Variants of a nanobody designed against Protein C10

The target was Protein C10 from Neoptera, or possibly one domain of it: MSYLANFNNENAKQILMDIIRCVNQPENSKKLSEAKASAGKEMILMMQHVFPLVMQLQLDVIKGHGFPGNREGLVQFSQLIREMERDDMEIARLRSQIRAIYLPPIAINTTNDILI

The starting nanobody, numbered sequentially like the target, was: EVQLVESGGGVVQPGGSLRLSCAASGFTVSSYFMYWYRQAAGIERELIASIVKDRRALYVKSVKGRFTISRDNSENTMYLQMNSLRAEDTGLYYCAKDESDDEELGFYPLPEYLYWGQGTLVTVSS

Computed backbone of the complex, before any changes:
């Protein structure tokens, strides 16, 4: 049974905006900038140094909105947002804004991203 | 039940090659982020390569150009081709599978949320 049985698009938008606000706090923004500088252009270093920070910030936010306080919560949130963004352009825009913080353009691109 | 079984490790001279295999059961290899980690004596396991579901391979700088990750979906097996081996490549090599098939969460694997194989030993020595 879903712990978010009454979850709707307005709840999703609020959570996404809370994530953006959290990422933009001076302390968090500084940590992310330092991690990105350390990773440079290497995707695997981004996976090791940048993504964990962003995902922890997302976890902290969604936990306050009733999701499990672990990776299962992140999976559930991501699944809900993925479904909602198909028919809600504001949700899609907010998620794209968050993804741009830590994912390379090819992961955000709506065209086919098949590598060689 | 998810299982990962590595094989193909051994002793090889510097400049040599080895091919590691990771035979998977209980899931379809193309549906998940999968990884190769290695552990040298006295240090923590380190991620060295990742394959994005059934697509792009990502490598750390120290192995890029020398190691190639691939999959054989008909045998449900992931491979790591290791060429131009160096002494610092010595270690225990693990394959791993992300618990989730989420397209984004696999970009930051957390050891406690991975299924692990038992490891296969690679020794590069003169």
């Amino acid at each position: 049974m879903s712990y978010l049985a009454n979850f709707n698009n307005e709840n999703a938008k609020q959570i996404l905006m809370d994530i953006i606000r959290c990422v933009n706090q001076p302390e968090n923004s500084k940590k992310l900038s330092e991690a990105k500088a350390s990773a440079g252009k290497e995707m695997i270093l981004m996976m090791q140094h940048v993504f964990p920070l962003v995902m922890q910030l997302q976890l902290d936010v969604i936990k306050g909105h009733g999701f499990p306080g672990n990776r299962e919560g992140l999976v559930q949130f991501s699944q809900l947002i993925r479904e909602m963004e198909r028919d809600d352009m504001e949700i899609a825009r907010l998620r794209s804004q968050i993804r741009a913080i830590y994912l390379p353009p090819i992961a955000i691109n709506t065209t086919n991203d098949i590598l060689i | 039940e998810v299982q990962l079984v590595e094989s193909g490790g051994g002793v090889v001279q510097p400049g040599g090659s080895l091919r590691l295999s990771c035979a998977a059961s209980g899931f379809t290899v193309s549906s998940y982020f999968m990884y190769w980690y290695r552990q040298a004596a006295g240090i923590e396991r380190e991620l060295i390569a990742s394959i994005v579901k059934d697509r792009r391979a990502l490598y750390v700088k120290s192995v890029k150009g020398r190691f190639t990750i691939s999959r054989d979906n008909s045998e449900n097996t992931m491979y790591l081709q290791m060429n131009s081996l160096r002494a610092e490549d010595t270690g225990l090599y693990y394959c791993a599978k992300d618990e989730s098939d989420d397209e984004e969460l696999g970009f930051y694997p957390l050891p406690e949320y991975l299924y692990w194989g038992q490891g296969t030993l690679v020794t590069v020595s003169s």

All structures and binding effects were computed rather than measured, and they may be mistaken.

The first variant changed binder tyrosine 113 to glutamate in CDR3, where the ring had rested against target Arg71. It was predicted to be a weaker binder than the starting design, which remained the incumbent, the best design so far and the parent of the next variant. No reliable pose emerged, but the result suggested that an opposite charge could not replace aromatic packing against the arginine.

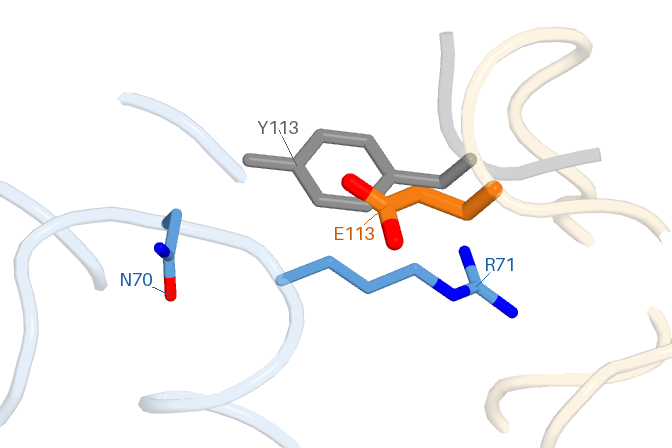
Tyrosine 113 to glutamate near target Asn70 and Arg71, with the old side chain gray, the new one orange and target residues blue. Throughout, dashed lines are the polar contacts of just the one model drawn; the description keeps to bonds found in a majority of the models.

The next variant combined tyrosine 35 to valine in CDR1 with leucine 110 to tryptophan in CDR3. Binder Tyr35 had made no consistent target contact, while Leu110 had leaned on target Arg71. The nanobody carrying both underperformed the incumbent in predicted binding. Its placement was uncertain, and any crowding by tryptophan could not be separated from an effect of valine on the nanobody's own structure.

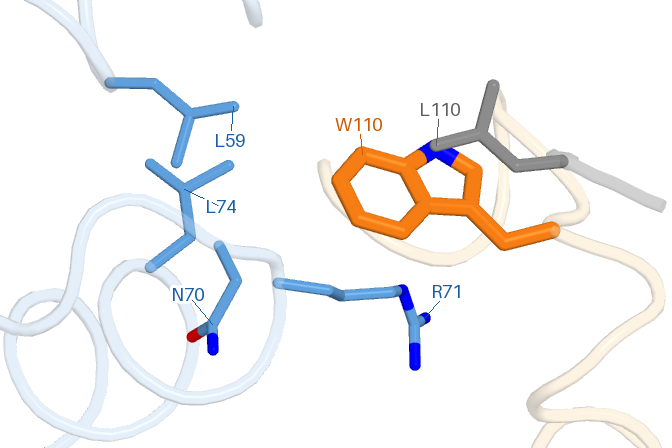
Leucine 110 to tryptophan, with target Leu59, Asn70, Arg71 and Leu74.

Glutamate 104 to aspartate shortened a CDR3 side chain that had formed salt bridges with target Arg95 and Arg99 and lain against Arg99 and Leu103. The predicted effect was favorable, and this variant became the incumbent. Binder Asp104 kept the bridge to target Arg99 and gained a hydrogen bond to target Tyr102. The shorter chain probably held its carboxylate where it could serve both partners.

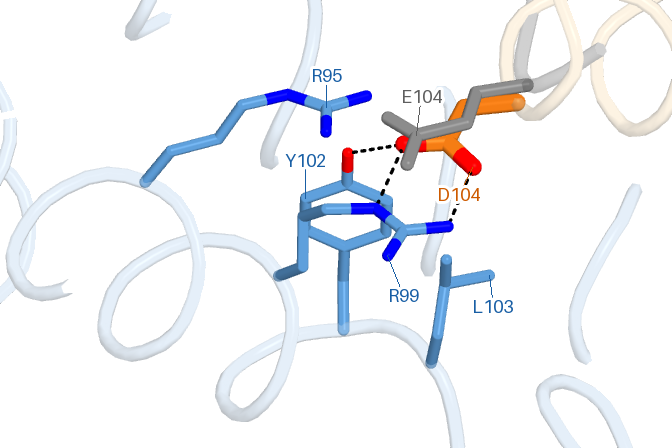
Glutamate 104 to aspartate, with target Arg95, Arg99, Tyr102 and Leu103.

Arginine 55 to glutamine in CDR2 was paired with proline 109 to tryptophan in CDR3. Binder Arg55 had lacked a stable target partner, whereas Pro109 had touched target Met47. In the prediction, the pair seemed to hurt binding badly, and no dependable pose was found. Exchanging a compact, rigid proline for a bulky ring may have distorted the loop, although neither mutation was tested alone.

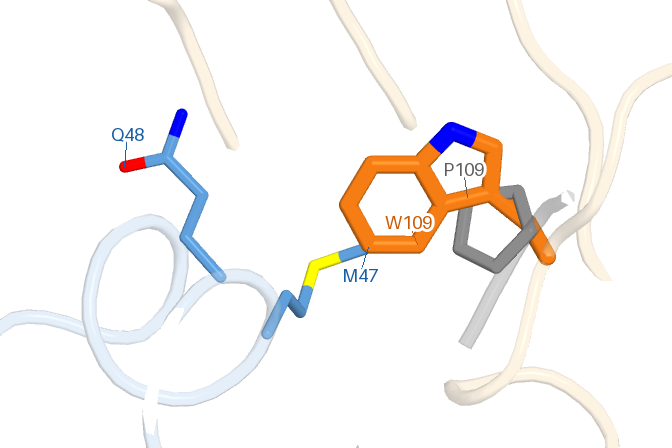
Proline 109 to tryptophan, with target Met47 and Gln48.

Aspartate 104 to leucine came together with tyrosine 113 to aspartate. Binder Asp104 had engaged target Arg99 and Tyr102, and binder Tyr113 had covered target Arg71. The mutations greatly weakened predicted binding and left the complex poorly defined. Leucine's side chain can form neither a salt bridge nor a hydrogen bond, a deficit that plausibly compounded the loss of the aromatic ring.

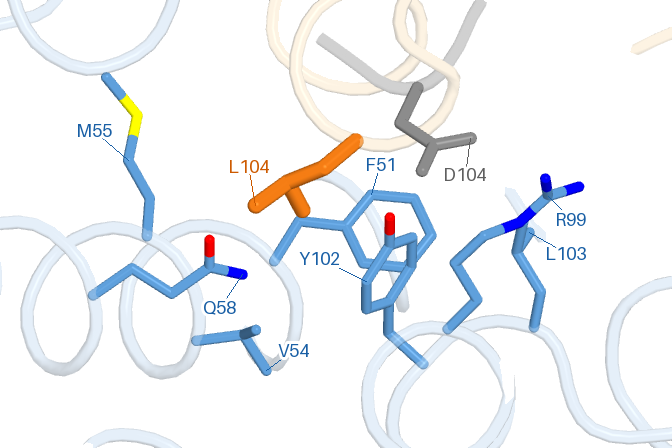
Aspartate 104 to leucine, with target residues including Arg99, Tyr102 and Leu103.

A variant with arginine 55 to glycine and aspartate 98 to serine was then built from the incumbent. Binder Arg55 had held no lasting target contact, while Asp98 in CDR3 had formed a salt bridge with target Arg71. The variant was predicted to be much the stronger binder and became the incumbent.

Binder Gly55 also lacked a regular partner, and Ser98 only grazed target Arg71. However, the nanobody settled differently: its Glu99 now paired with target Arg71, its Ser100 met target Val75, and its Asp101 paired with target Arg82. The gain probably arose from this rearrangement, which could not be assigned to either mutation alone.

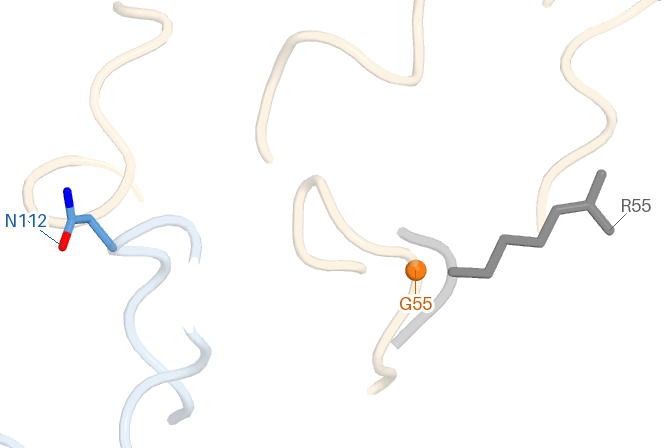
Arginine 55 to glycine, with target Asn112.

Aspartate 102 to tyrosine replaced a CDR3 residue that had been hydrogen bonded to target Ser78. The resulting nanobody fell far short of the incumbent in modelled binding. Its new contacts could not be established, but a small acid presumably suited this polar site, near the target's arginines, better than a large neutral ring.

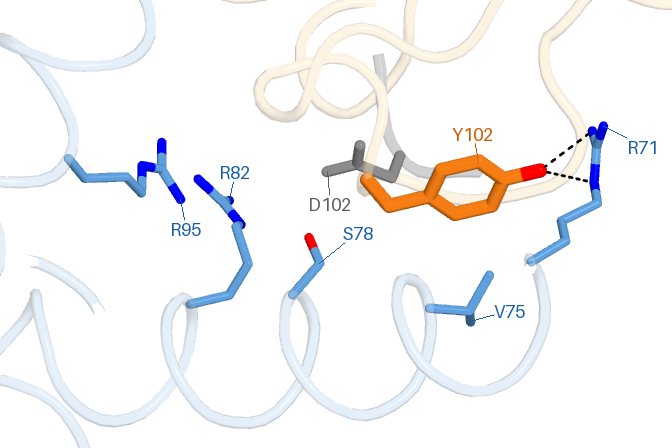
Aspartate 102 to tyrosine, with target residues including Ser78, Arg82 and Arg95.

Phenylalanine 107 to proline removed a CDR3 aromatic ring that had nestled against target Met43, Met47 and Phe51. The computed effect was strongly unfavorable. Proline touched target Met47, Phe51 and Leu103 but missed Met43. The pose moved, and despite some new packing elsewhere, the losses included a salt bridge from binder Lys64 to target Glu42. Proline probably covered this hydrophobic patch poorly while also constraining the backbone.

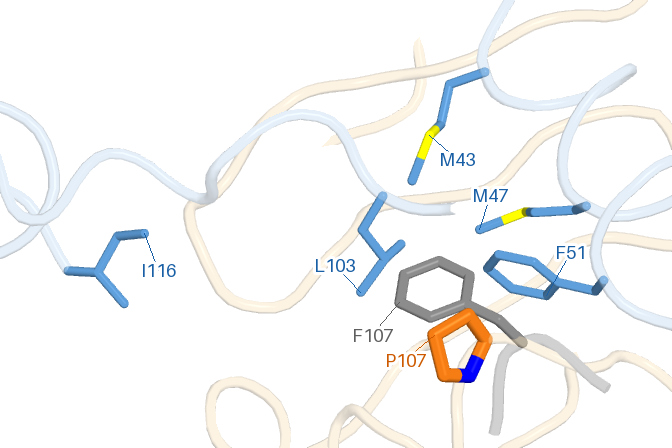
Phenylalanine 107 to proline, with target residues including Met43, Met47, Phe51 and Leu103.

Tyrosine 113 to aspartate was next made alone, again replacing the ring beside target Arg71. It appeared to hurt predicted binding. Binder Asp113 stayed against the arginine and even formed a salt bridge with it, but binder Lys64 lost target Glu42 and binder Phe107 lost target Met47. As with glutamate here, the likely lesson was that the ring helped seat the nanobody in a way that an acid could not.

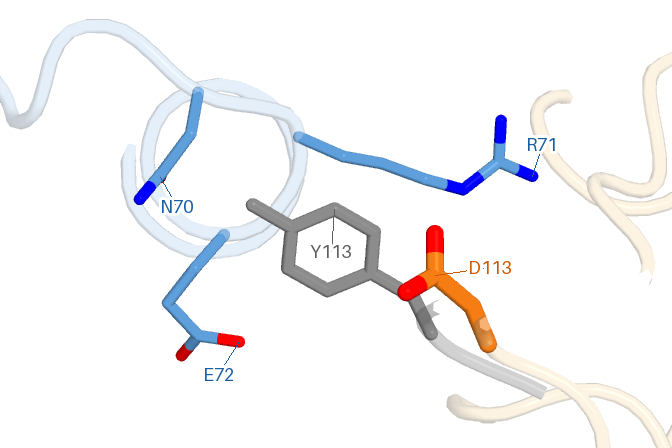
Tyrosine 113 to aspartate, with target Asn70, Arg71 and Glu72.

Glutamate 99 to aspartate was combined with phenylalanine 107 to tyrosine, both in CDR3. The glutamate had bridged to target Arg71 and touched Val75, and the phenylalanine had contacted target Met43, Met47 and Phe51. Together the mutations improved predicted binding, and both passed into the new incumbent.

Binder Asp99 kept the salt bridge, and Tyr107 kept the same hydrophobic partners. The neighboring Tyr108 gained packing against target Phe51 and Leu74, while binder Leu105 gave up its packing against target Arg71. These conservative changes may have settled the loop more snugly, though their separate shares were unknown.

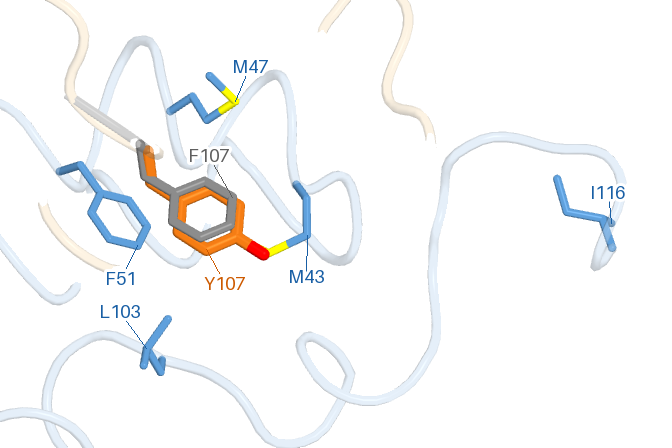
Phenylalanine 107 to tyrosine, with target residues including Met43, Met47 and Phe51.

Leucine 58 to phenylalanine in CDR2 accompanied leucine 105 to proline in CDR3. Binder Leu58 had touched target Met43. Binder Leu105 had lain against target Met55, Leu74 and Val75, with a backbone hydrogen bond to target Arg71. This variant was predicted to be a weaker binder than the incumbent. The phenylalanine added target Ile44, while the proline kept the hydrogen bond but exchanged target Met55 and Leu74 for Ser78. Lost hydrophobic packing may have outweighed the gains, although the mutations were not separated.

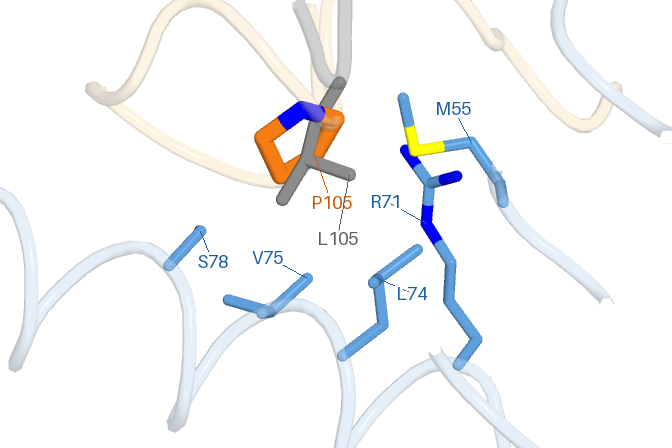
Leucine 105 to proline, with target Met55, Arg71, Leu74, Val75 and Ser78.

Arginine 56 to histidine altered a CDR2 residue that had only brushed target Ala107. This nanobody roughly matched the incumbent in predicted binding, and the mutation was not retained. Histidine found no persistent target partner, consistent with a peripheral position that contributed little with either side chain.

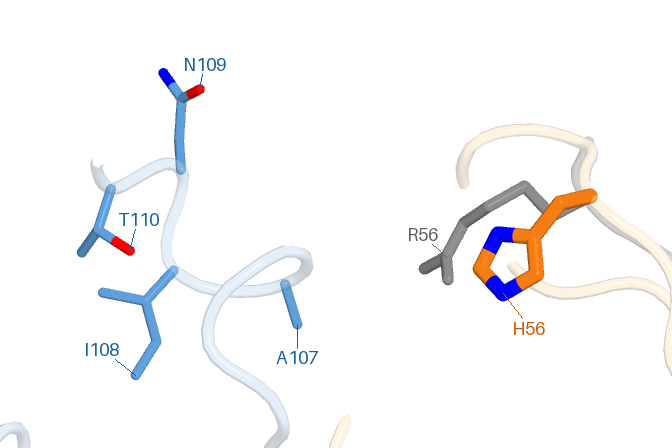
Arginine 56 to histidine, with target Ala107, Ile108, Asn109 and Thr110.

Serine 100 to isoleucine enlarged a CDR3 residue that had sat against target Val75. The prediction was unfavorable relative to the incumbent. Isoleucine reached target Gln79 as well as Val75, but binder Asp102 lost its packing against target Ser78 and its bridge to Arg95, and binder Asp104 lost its packing against target Tyr102. The added bulk probably displaced the nearby acids.

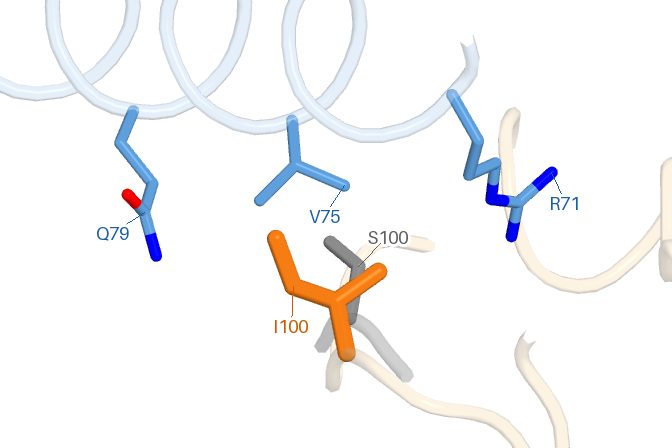
Serine 100 to isoleucine, with target Arg71, Val75 and Gln79.

Aspartate 99 to proline replaced the binder acid that had rested on target Arg71 and paired with its charge. The mutation seemed to hurt modelled binding severely. Proline touched target Arg71 and Val75 but could form no salt bridge. The nanobody shifted, breaking the hydrogen bonds from its Asp104 to target Tyr102 and from its Leu105 to target Arg71. Both lost charge and altered backbone geometry were plausible causes.

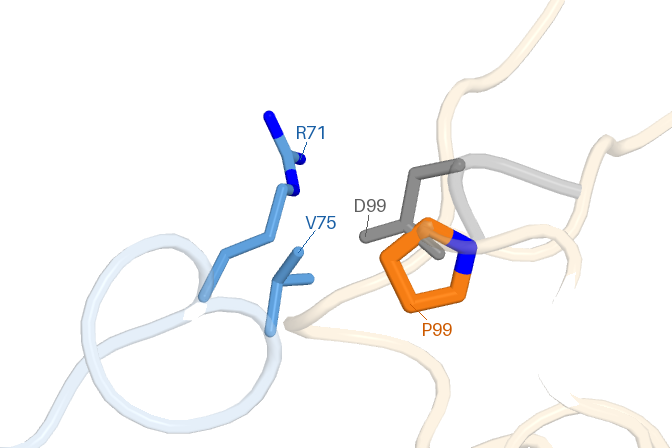
Aspartate 99 to proline, with target Arg71 and Val75.

Tyrosine 108 to arginine changed a CDR3 residue that had fitted among target Phe51, Pro52, Met55 and Leu74, with a backbone hydrogen bond to target Arg71. It sharply weakened predicted binding. Arginine kept that bond and added another to target Gln58, but it lost target Pro52 and Leu74, and the pose changed. A flexible, charged chain was probably a poor substitute for a broad ring in such nonpolar surroundings.

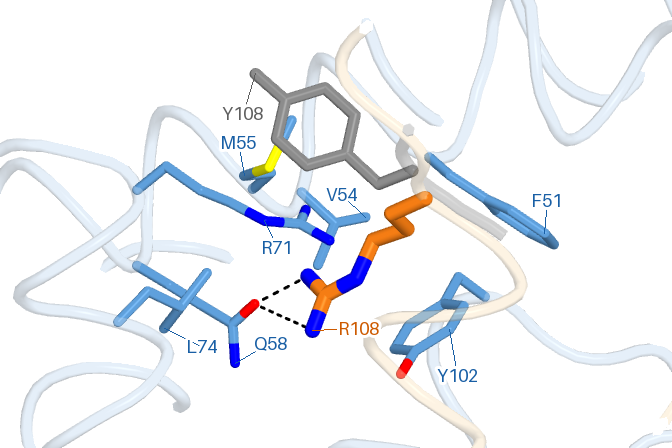
Tyrosine 108 to arginine, with target residues including Phe51, Met55, Gln58 and Leu74.

Another variant carried tyrosine 107 to phenylalanine and tyrosine 113 to aspartate. The former tyrosine had contacted target Met43, Met47 and Phe51, and the latter target Arg71. Against the incumbent, it was predicted to be much the weaker binder. Phenylalanine added target Leu103 and aspartate again bridged to target Arg71, but binder Tyr108 lost target Phe51. The penalty exceeded that of the aspartate alone, hinting that binder Tyr107 was useful, although the two comparisons had different parents.

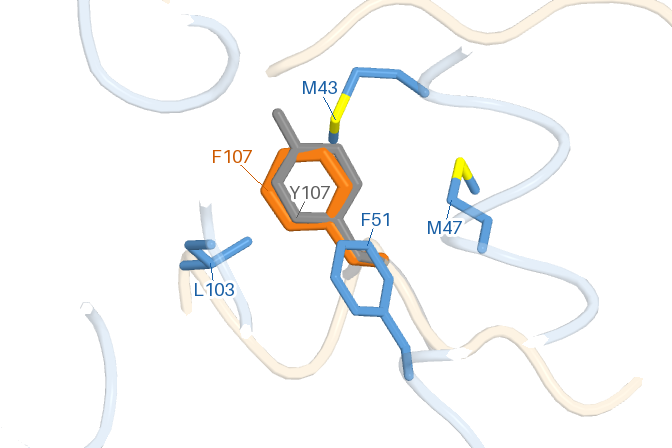
Tyrosine 107 to phenylalanine, with target Met43, Met47, Phe51 and Leu103.

Serine 100 to methionine was joined with aspartate 102 to glutamine. The serine had touched target Val75, and the aspartate had made a hydrogen bond to target Ser78 and salt bridges to target Arg82 and Arg95. This nanobody fell well below the incumbent in predicted binding and could not be placed reliably. Extra bulk and lost charge may both have contributed, in keeping with the earlier single mutations at these positions.

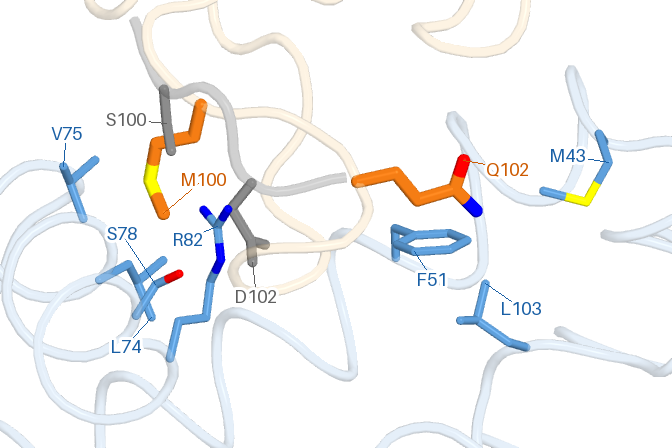
Serine 100 to methionine and aspartate 102 to glutamine, overlaid on the earlier design's pose, with target residues including Val75, Ser78 and Arg82.

The best design overall carried arginine 55 to glycine, aspartate 98 to serine, glutamate 99 to aspartate, glutamate 104 to aspartate and phenylalanine 107 to tyrosine. Its interface was modelled with confidence, and its predicted binding was far better than that of the start.

Its sequence was: EVQLVESGGGVVQPGGSLRLSCAASGFTVSSYFMYWYRQAAGIERELIASIVKDGRALYVKSVKGRFTISRDNSENTMYLQMNSLRAEDTGLYYCAKSDSDDEDLGYYPLPEYLYWGQGTLVTVSS

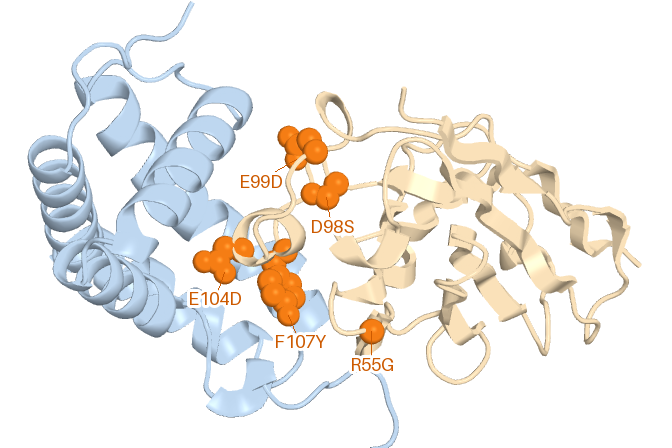
The final complex, with the target pale blue, the binder pale orange and side chains that differ from the start as orange spheres.

The predictions favored a CDR3 that met the target's arginines with short acids. Binder Asp99 paired with target Arg71, binder Asp102 with target Arg82 and Arg95, and binder Asp104 with target Arg99 while also bonding to Tyr102. Binder Asp101 and Glu103 added bridges to target Arg82 and Arg99, respectively. Small residues were preferred at binder position 100 and, as a pair, at 55 and 98.

On the target's nonpolar helical surface, from Met43 to Met55 and around Leu74 and Val75, the predictions favored aromatic rings at binder positions 107 and 108, flanked by Leu105 and Pro109. Binder Leu110 and Tyr113 completed the packing around target Arg71. The evidence for binder positions 105, 109 and 110 rested on contacts and paired mutations only. The predictions argued against proline at binder position 99 or 107, bulk at 100, loss of the acid at 102, arginine at 108 and an acid at 113, even where the substitution offered a new contact of its own.